Client: Which surface of the target does this antibody Fv cover?

The target, a DUF721 domain-containing protein from Cytophagales: MSVTARKTQAQSVGEAFEAFLNAYKLRSRYNETYLVAYWEKLMGTSIAQRTEKLYINRGVLFLGISSAPLRQELVLAKSRIIALLNKEMGSEIITDVVFI

The starting Fv: VH: EVQLVQSGAEVKKPGASVKVSCKASGYNSIWAYIHWVRQAPGQGLEWIGGISPKSGKAFYRRKFQGRVTMTADTSTSTVYMELSSLRSEDTAVYYCARRDDLTTFFRYWGQGTLVTVSS VL: DVQVTQSPSSLSASVGDRVTITCRSSESALDEFGIENFSWYLHKPGKAPQLLIYEASKRLSGVPDRFSGSGSGTDFTLTISSLQPEDFATYYCQQYHDNIITFGQGTKVEIK

The predicted pose of the binder on its target:
Amino acid sequence: MSVTARKTQAQSVGEAFEAFLNAYKLRSRYNETYLVAYWEKLMGTSIAQRTEKLYINRGVLFLGISSAPLRQELVLAKSRIIALLNKEMGSEIITDVVFI
Amino acid sequence: EVQLVQSGAEVKKPGASVKVSCKASGYNSIWAYIHWVRQAPGQGLEWIGGISPKSGKAFYRRKFQGRVTMTADTSTSTVYMELSSLRSEDTAVYYCARRDDLTTFFRYWGQGTLVTVSS
Amino acid sequence: DVQVTQSPSSLSASVGDRVTITCRSSESALDEFGIENFSWYLHKPGKAPQLLIYEASKRLSGVPDRFSGSGSGTDFTLTISSLQPEDFATYYCQQYHDNIITFGQGTKVEIK
Repeated sequence: MSVTARKTQAQSVGEAFEAFLNAYKLRSRYNETYLVAYWEKLMGTSIAQRTEKLYINRGVLFLGISSAPLRQELVLAKSRIIALLNKEMGSEIITDVVFI
Repeated sequence: EVQLVQSGAEVKKPGASVKVSCKASGYNSIWAYIHWVRQAPGQGLEWIGGISPKSGKAFYRRKFQGRVTMTADTSTSTVYMELSSLRSEDTAVYYCARRDDLTTFFRYWGQGTLVTVSS
Repeated sequence: DVQVTQSPSSLSASVGDRVTITCRSSESALDEFGIENFSWYLHKPGKAPQLLIYEASKRLSGVPDRFSGSGSGTDFTLTISSLQPEDFATYYCQQYHDNIITFGQGTKVEIK
């Protein structure tokens, strides 16, 4: 039995359970508490300071951006914003972005 | 609105160098990259490379490695592309184009700079 | 290196015609996040290229709905459903892969 095969077995049982538990706990426990920090980490302080509203409702990230030029740029980046925020949060919480 | 304004046309002899500037104005994003794309007469668009003005890190298409240098001056929001050892095949219109780090396409383009290489 | 083959290299068409342009890439444009890093541009002599379609099928705001993009992975299509006088131009596809930008060779759409 190879090292690769042994690792694959461990991933199918123990690691799959732990990954599920981490994703569930992060999504259910940290969504509203840590969202501002994830946004600032991804986008930087300048963009975070221009973000007036930031919340998730039913998988949709709602963004109130005070600068119209900045909002226009962020509209083109929706898919990447979704992907990077979900990666930082450790689970697929966000499915869409809406600008308000 | 973001605008990219390039320096004027250049006429050069073979073996010389040319340095084209691209000044960004409007909203300044810390995620911006400036790329350079050229079009020779009768040819398609050809990507040359890009630079992050914030970090100064540049990356070049392999074909241009060793002949192209890109630099940035953040105090003037200007990026420069220098192409050395010019040949007649380098005659082209050179464009700068802006890409945000979160995107993989060019929404904003400069007006183009004609570089003519002739003896 | 990524290679992108665009066809046809030129075509003649009349106002009102349906035009189809294809690109095929040697590398998938689909990234690890499920995003198709493939776009389409319009280019007229004396002007800068203009973005039409991004992420394979998303139309830039202000681009007429007669322009549509489709495809995935290595095969992509730009369709102009009813050609207008202002649409006679050269069209380019573009792929992004690992910080490398690759353009197709271009398709010149000329008036018949």

Consultant: A largely helical patch comprising Met43 and the stretch from Pro69 to Lys87. All structures and binding outcomes here are computed, not measured. H: and L: mark the binder's heavy and light chains, each numbered sequentially; target residues have no prefix.

Client: Does H:Asp101→Phe disrupt association with the target?

Consultant: Yes, predicted association suffers. This CDR-H3 aspartate has no steady partner, while phenylalanine reaches Ile47, so the contacts don't explain the loss. The start remains the incumbent, our best design so far.

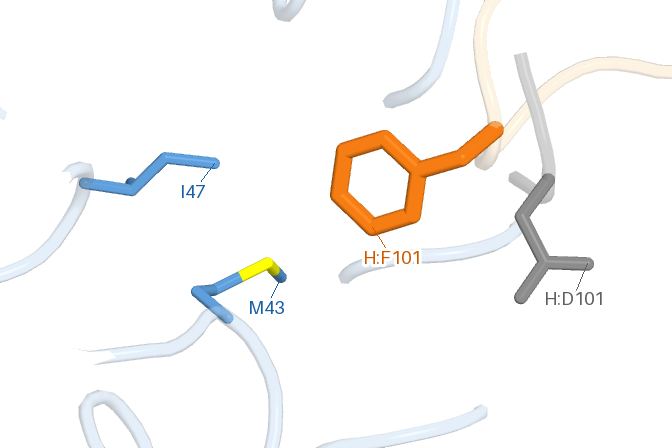
H:Asp101→Phe near Met43 and Ile47, with the old side chain gray, the new one orange and target residues blue. Only one of the repeated predictions is pictured each time, with dashes for its possible hydrogen bonds; some don't hold up in repeat predictions, and the text doesn't count them.

Client: Might L:Asn37→Leu/L:Ile100→Pro make a weaker binder?

Consultant: Yes, far weaker in the prediction. L:Asn37 in CDR-L1 hydrogen-bonds to Arg80, which leucine's side chain cannot do. L:Ile100 has no stable contact, though proline might distort CDR-L3. The mutant cannot be placed reliably, and either change could be responsible.

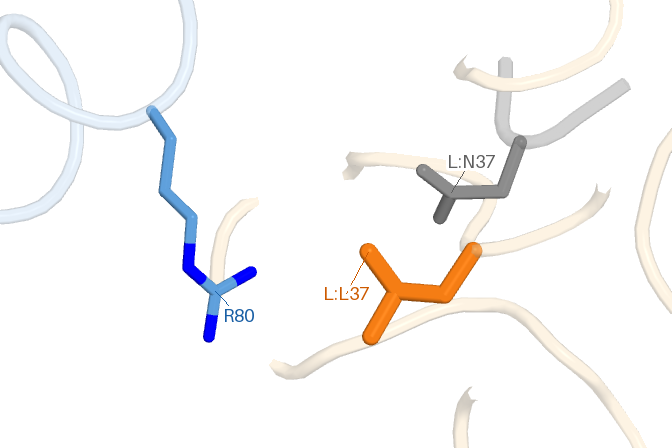
L:Asn37→Leu beside Arg80.

Client: Gain, loss or no change from H:Asp100→Thr?

Consultant: A large predicted gain. The CDR-H3 aspartate sits close to Glu73, negative against negative, whereas neutral threonine just grazes it. Relief of that repulsion is the likely reason. This mutant becomes the incumbent.

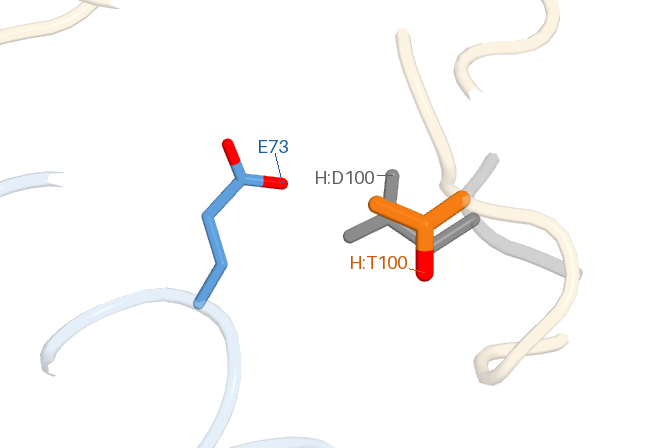
H:Asp100→Thr beside Glu73.

Client: What is the expected outcome of H:Phe105→Ala/L:Tyr54→Arg relative to the incumbent?

Consultant: Likely much impaired. Both rings, from CDR-H3 and the light framework, rest against Leu76. Shrinking one and making the other charged probably strips that leucine's hydrophobic cover, but no trustworthy pose emerges to show it.

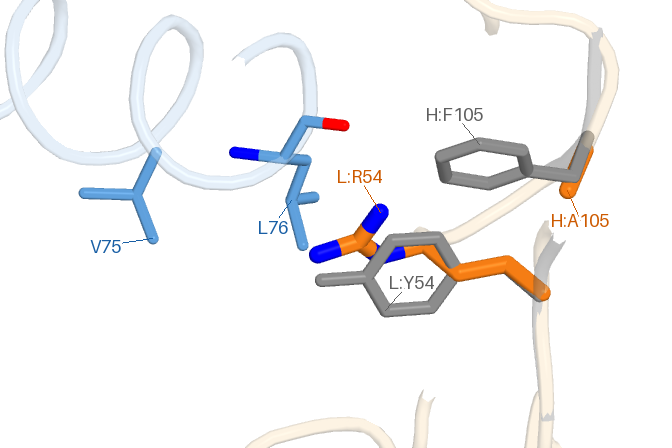
H:Phe105→Ala/L:Tyr54→Arg laid onto the incumbent's pose, near Val75 and Leu76.

Client: Consider L:Asp31→Glu/L:Leu60→Gly. Does it raise, lower or preserve binding?

Consultant: It lowers predicted binding. Glutamate keeps the CDR-L1 salt bridge to Arg80, but glycine in CDR-L2 gives up Leu76, as does H:Thr103. Lost packing seems the likelier cause, though the changes aren't separated.

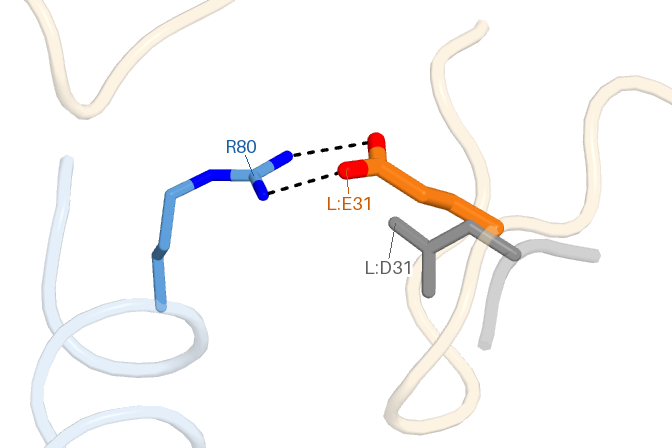
L:Asp31→Glu beside Arg80.

Client: Does H:Leu102→Val/L:Ile35→Tyr disrupt association?

Consultant: Yes, modelled association is severely disrupted. In the incumbent, H:Leu102 of CDR-H3 nestles among Met43, Ala77 and Arg80, and L:Ile35 of CDR-L1 lies against Ser79 and Arg80. Valine may be too short or tyrosine too bulky; without a dependable pose, that is conjecture.

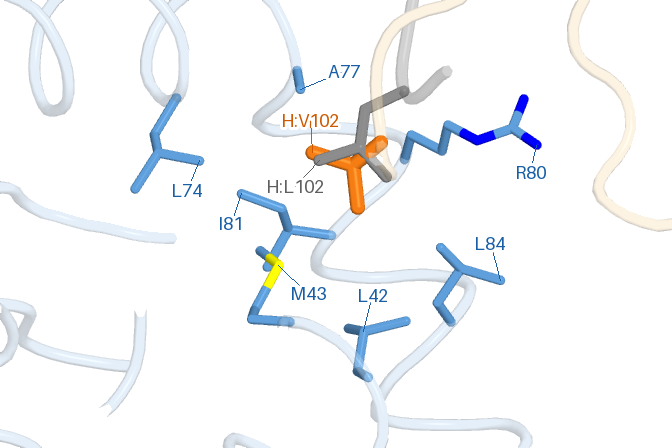
H:Leu102→Val amid target residues including Met43, Ala77 and Arg80.

Client: Could you tell me whether H:Ile30→Leu/H:Asp101→Phe weakens the binder?

Consultant: It is predicted to be stronger, in fact, and both changes carry forward. Neither old residue holds a steady contact. Now H:Leu30 in CDR-H1 meets Ser46, H:Phe101 meets Met43 and Ile47, and H:Trp31 gains Ser46 and Arg50. The same phenylalanine hurts alone in the starting design, so its value may depend on H:Leu30 or H:Thr100.

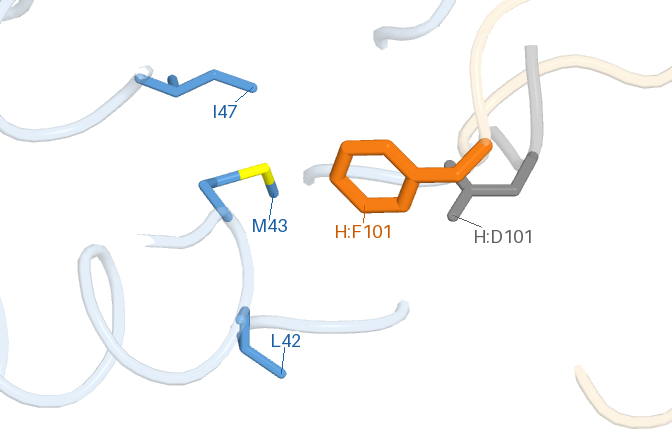
H:Asp101→Phe near Leu42, Met43 and Ile47.

Client: Gain, loss or no change from H:Pro53→Leu/L:Phe33→Asp?

Consultant: A computed gain, giving a new incumbent. Position H:53 in CDR-H2 has no lasting contact either way. In CDR-L1, phenylalanine lies across Ala83, Leu84 and Lys87; aspartate keeps Ala83 and forms a salt bridge with Arg80. Meanwhile H:Trp31 gains a hydrogen bond to Glu73, and L:Glu32 loses its bridge to Lys87. The new charge pair plausibly helps, though neither change is tested alone.

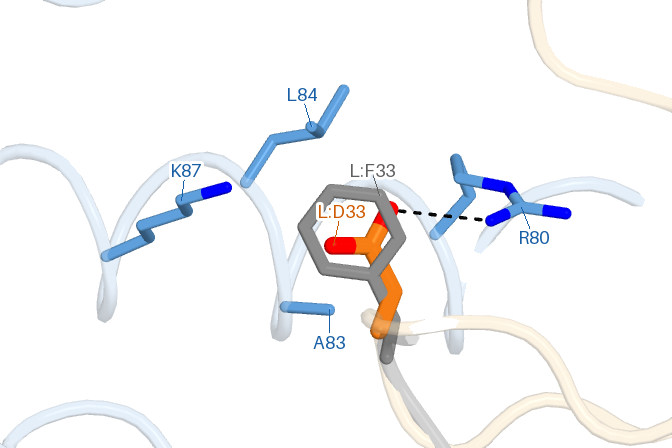
L:Phe33→Asp near Arg80, Ala83, Leu84 and Lys87.

Client: How is H:Thr103→Met/L:Asn37→Gln expected to compare with the incumbent?

Consultant: Likely impaired. Methionine in CDR-H3 trades threonine's Ala77 contact for Leu76, and the longer glutamine merely brushes Arg80, losing the hydrogen bond. A new bridge from L:Asp33 to Lys87 apparently doesn't compensate.

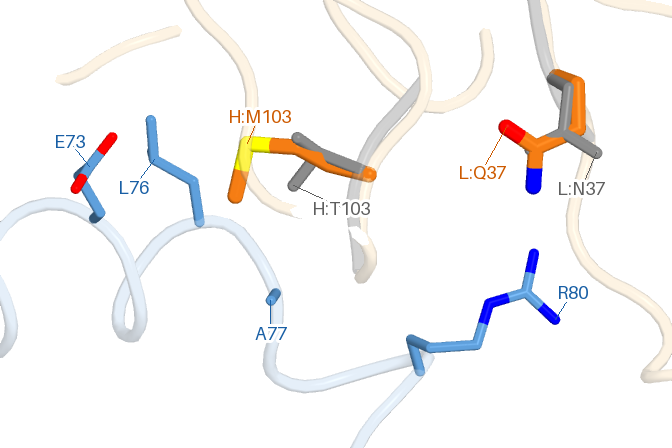
H:Thr103→Met/L:Asn37→Gln near Glu73, Leu76, Ala77 and Arg80.

Client: Does H:Thr104→Glu raise, lower or preserve binding?

Consultant: It lowers modelled binding. This CDR-H3 threonine skims Arg80, but glutamate finds no steady partner despite its complementary charge. H:Thr100 and H:Phe101 gain contacts while H:Trp31 loses Arg50 and its bond to Glu73, so the cost may be indirect.

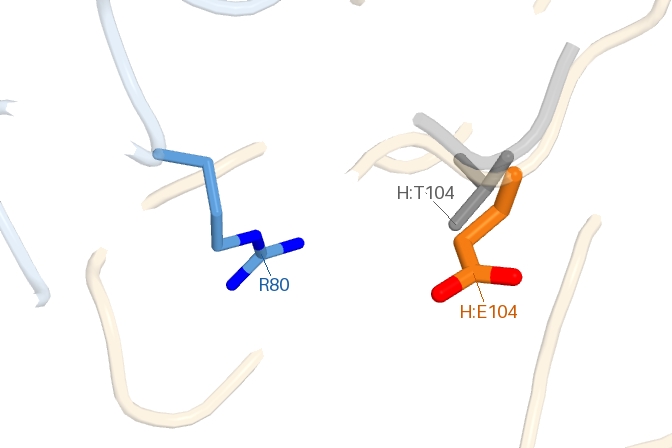
H:Thr104→Glu near Arg80.

Client: Does H:Phe105→Leu disrupt association?

Consultant: Yes, predicted association weakens. Leucine still meets Leu76, but H:Trp31 loses Arg50, Leu70 and Glu73, even as CDR-H3 gains contacts elsewhere. The larger ring may keep the interface better seated.

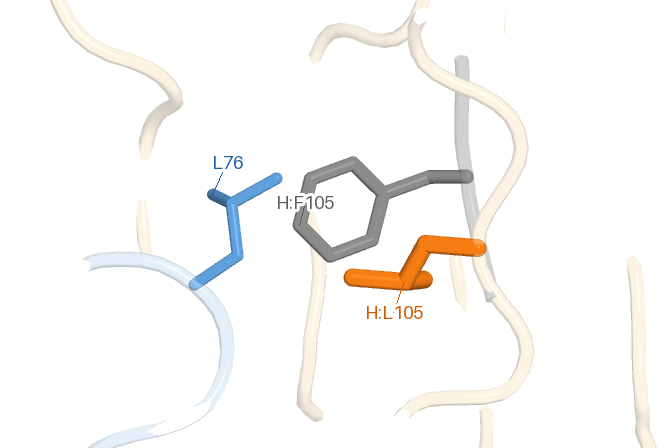
H:Phe105→Leu beside Leu76.

Client: I wonder whether H:Gly26→Ile/H:Asn28→His makes a weaker binder.

Consultant: Not weaker, just about equivalent in the prediction. Neither CDR-H1 position engages the target steadily, before or after. The incumbent stays.

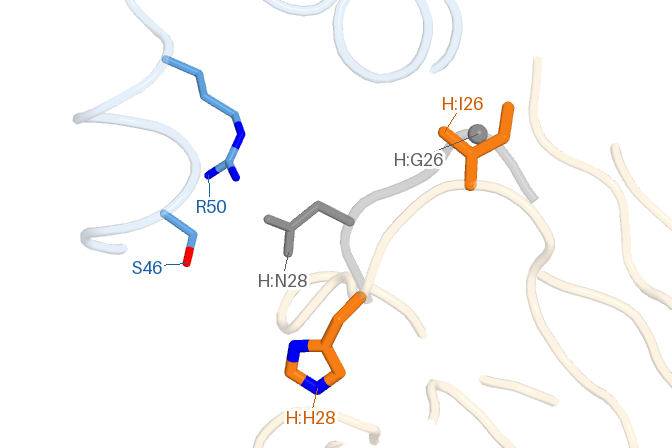
H:Gly26→Ile/H:Asn28→His with Ser46 and Arg50.

Client: Gain, loss or no change from H:Trp31→Tyr/L:Lys58→Tyr?

Consultant: Essentially no predicted change. Tryptophan in CDR-H1 contacts Ser46, Ile47, Arg50 and Leu70 and hydrogen-bonds to Glu73. Tyrosine covers Gly44, Ser46 and Ile47 and bonds to Thr45's backbone, while H:Tyr27 picks up Leu70 and Glu73. In CDR-L2, lysine's hydrogen bond to Ser79 gives way to a glancing touch. Gains and losses may cancel, and the incumbent stays.

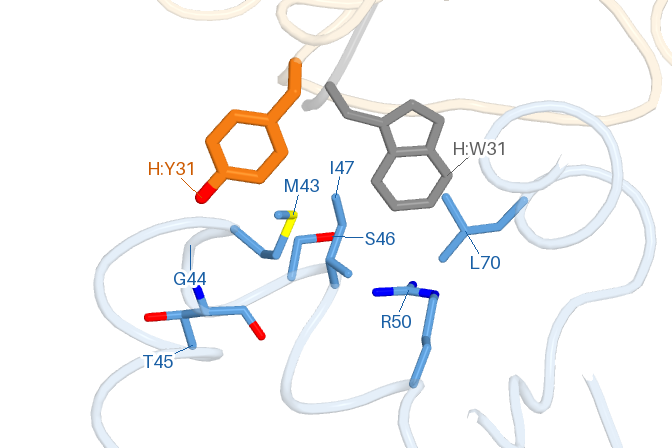
H:Trp31→Tyr near target residues including Thr45, Ser46, Ile47 and Arg50.

Client: What outcome do you expect from L:Leu60→Asn?

Consultant: Likely impaired relative to the incumbent. Leucine sits against Leu76, which polar asparagine hardly reaches. Together with the glycine mutant, this suggests the position needs a hydrophobic side chain.

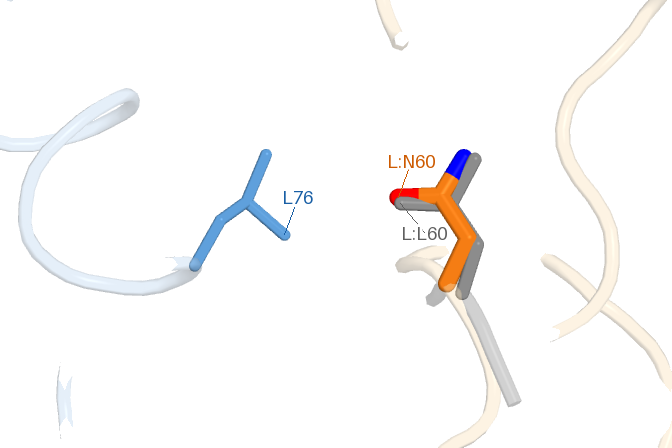
L:Leu60→Asn beside Leu76.

Client: Consider H:Trp31→Met/L:Ile35→Gln. Is binding raised, lowered or preserved?

Consultant: Lowered, by prediction. Glutamine retains isoleucine's contacts with Ser79 and Arg80, but methionine keeps only Ile47 of tryptophan's partners. H:Phe101 also loses Ile47 and H:Thr103 loses Ala77, although H:Tyr27 regains Leu70. Since tyrosine seems tolerated at H:31, the missing ring is a reasonable suspect.

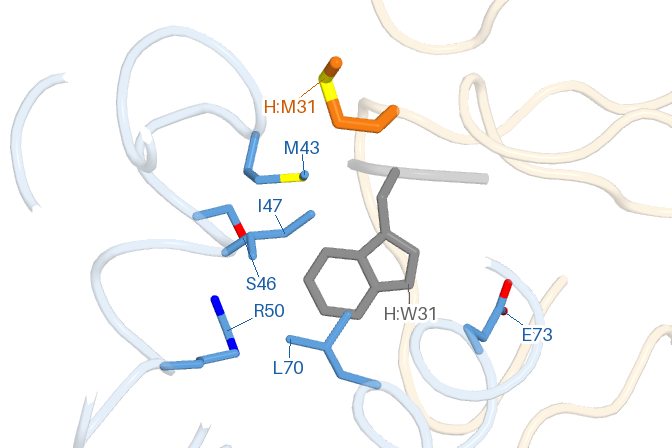
H:Trp31→Met near target residues including Ile47, Arg50, Leu70 and Glu73.

Client: Does H:Phe101→Tyr/H:Thr104→Lys disrupt association?

Consultant: Yes, computed association is weakened. Tyrosine loses Met43 and Ile47, perhaps because its hydroxyl suits that greasy patch poorly. Lysine, like threonine, only skims Arg80, but brings a like charge. H:Trp31 and L:Leu60 also shed contacts while H:Tyr27 and H:Thr103 gain some, so blame is hard to assign.

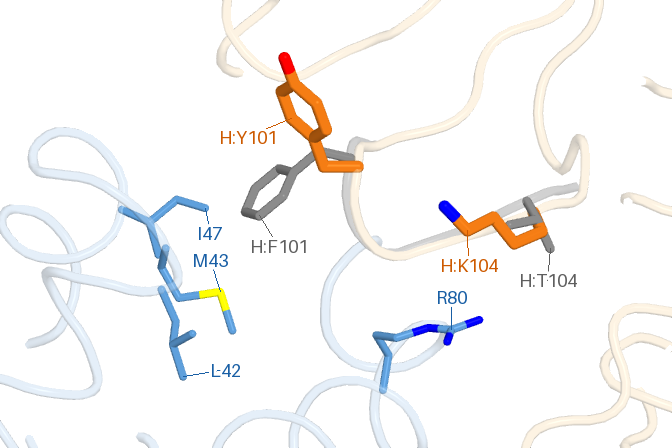
H:Phe101→Tyr/H:Thr104→Lys near Leu42, Met43, Ile47 and Arg80.

Client: Which design comes out best?

Consultant: The one carrying H:Ile30→Leu/H:Pro53→Leu/H:Asp100→Thr/H:Asp101→Phe/L:Phe33→Asp. It is predicted to bind far better than the start, with a confidently modelled interface.

Its sequence: VH: EVQLVQSGAEVKKPGASVKVSCKASGYNSLWAYIHWVRQAPGQGLEWIGGISLKSGKAFYRRKFQGRVTMTADTSTSTVYMELSSLRSEDTAVYYCARRTFLTTFFRYWGQGTLVTVSS VL: DVQVTQSPSSLSASVGDRVTITCRSSESALDEDGIENFSWYLHKPGKAPQLLIYEASKRLSGVPDRFSGSGSGTDFTLTISSLQPEDFATYYCQQYHDNIITFGQGTKVEIK

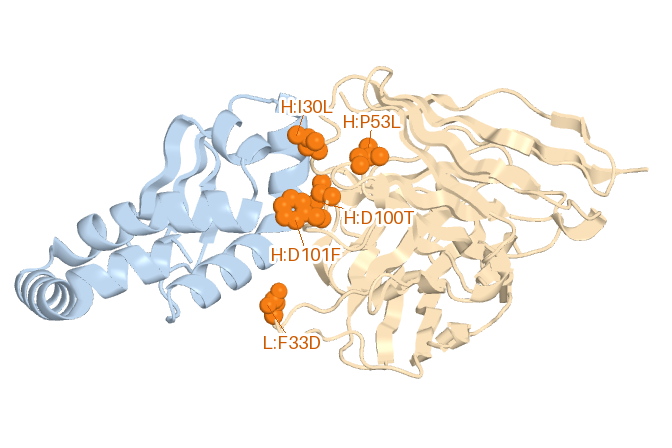
The whole final complex, with the target pale blue, the binder pale orange and side chains that differ from the start as orange spheres.

Client: So what does this target want from a binder?

Consultant: The predictions favor matching its charges and covering its hydrophobic patches. Glu73 takes a salt bridge from H:Arg98 and a neutral neighbor at H:100, the clearest single improvement. Arg80 takes aspartates at L:31 and L:33 and a hydrogen bond from L:Asn37, while L:Glu55 and L:Lys58 bond to Ser79.

Around Leu76, they favor the rings of H:Phe105 and L:Tyr54 together with L:Leu60. The Met43 and Ile47 patch suits H:Leu102, an aromatic at H:31 and, alongside H:Leu30 and H:Thr100, phenylalanine at H:101.

They disfavor an acid at H:100, smaller or more polar side chains around Leu76, and glutamate at H:104. Lysine there, replacing L:Asn37 and shortening H:Leu102 also look risky, though that evidence comes only from paired changes.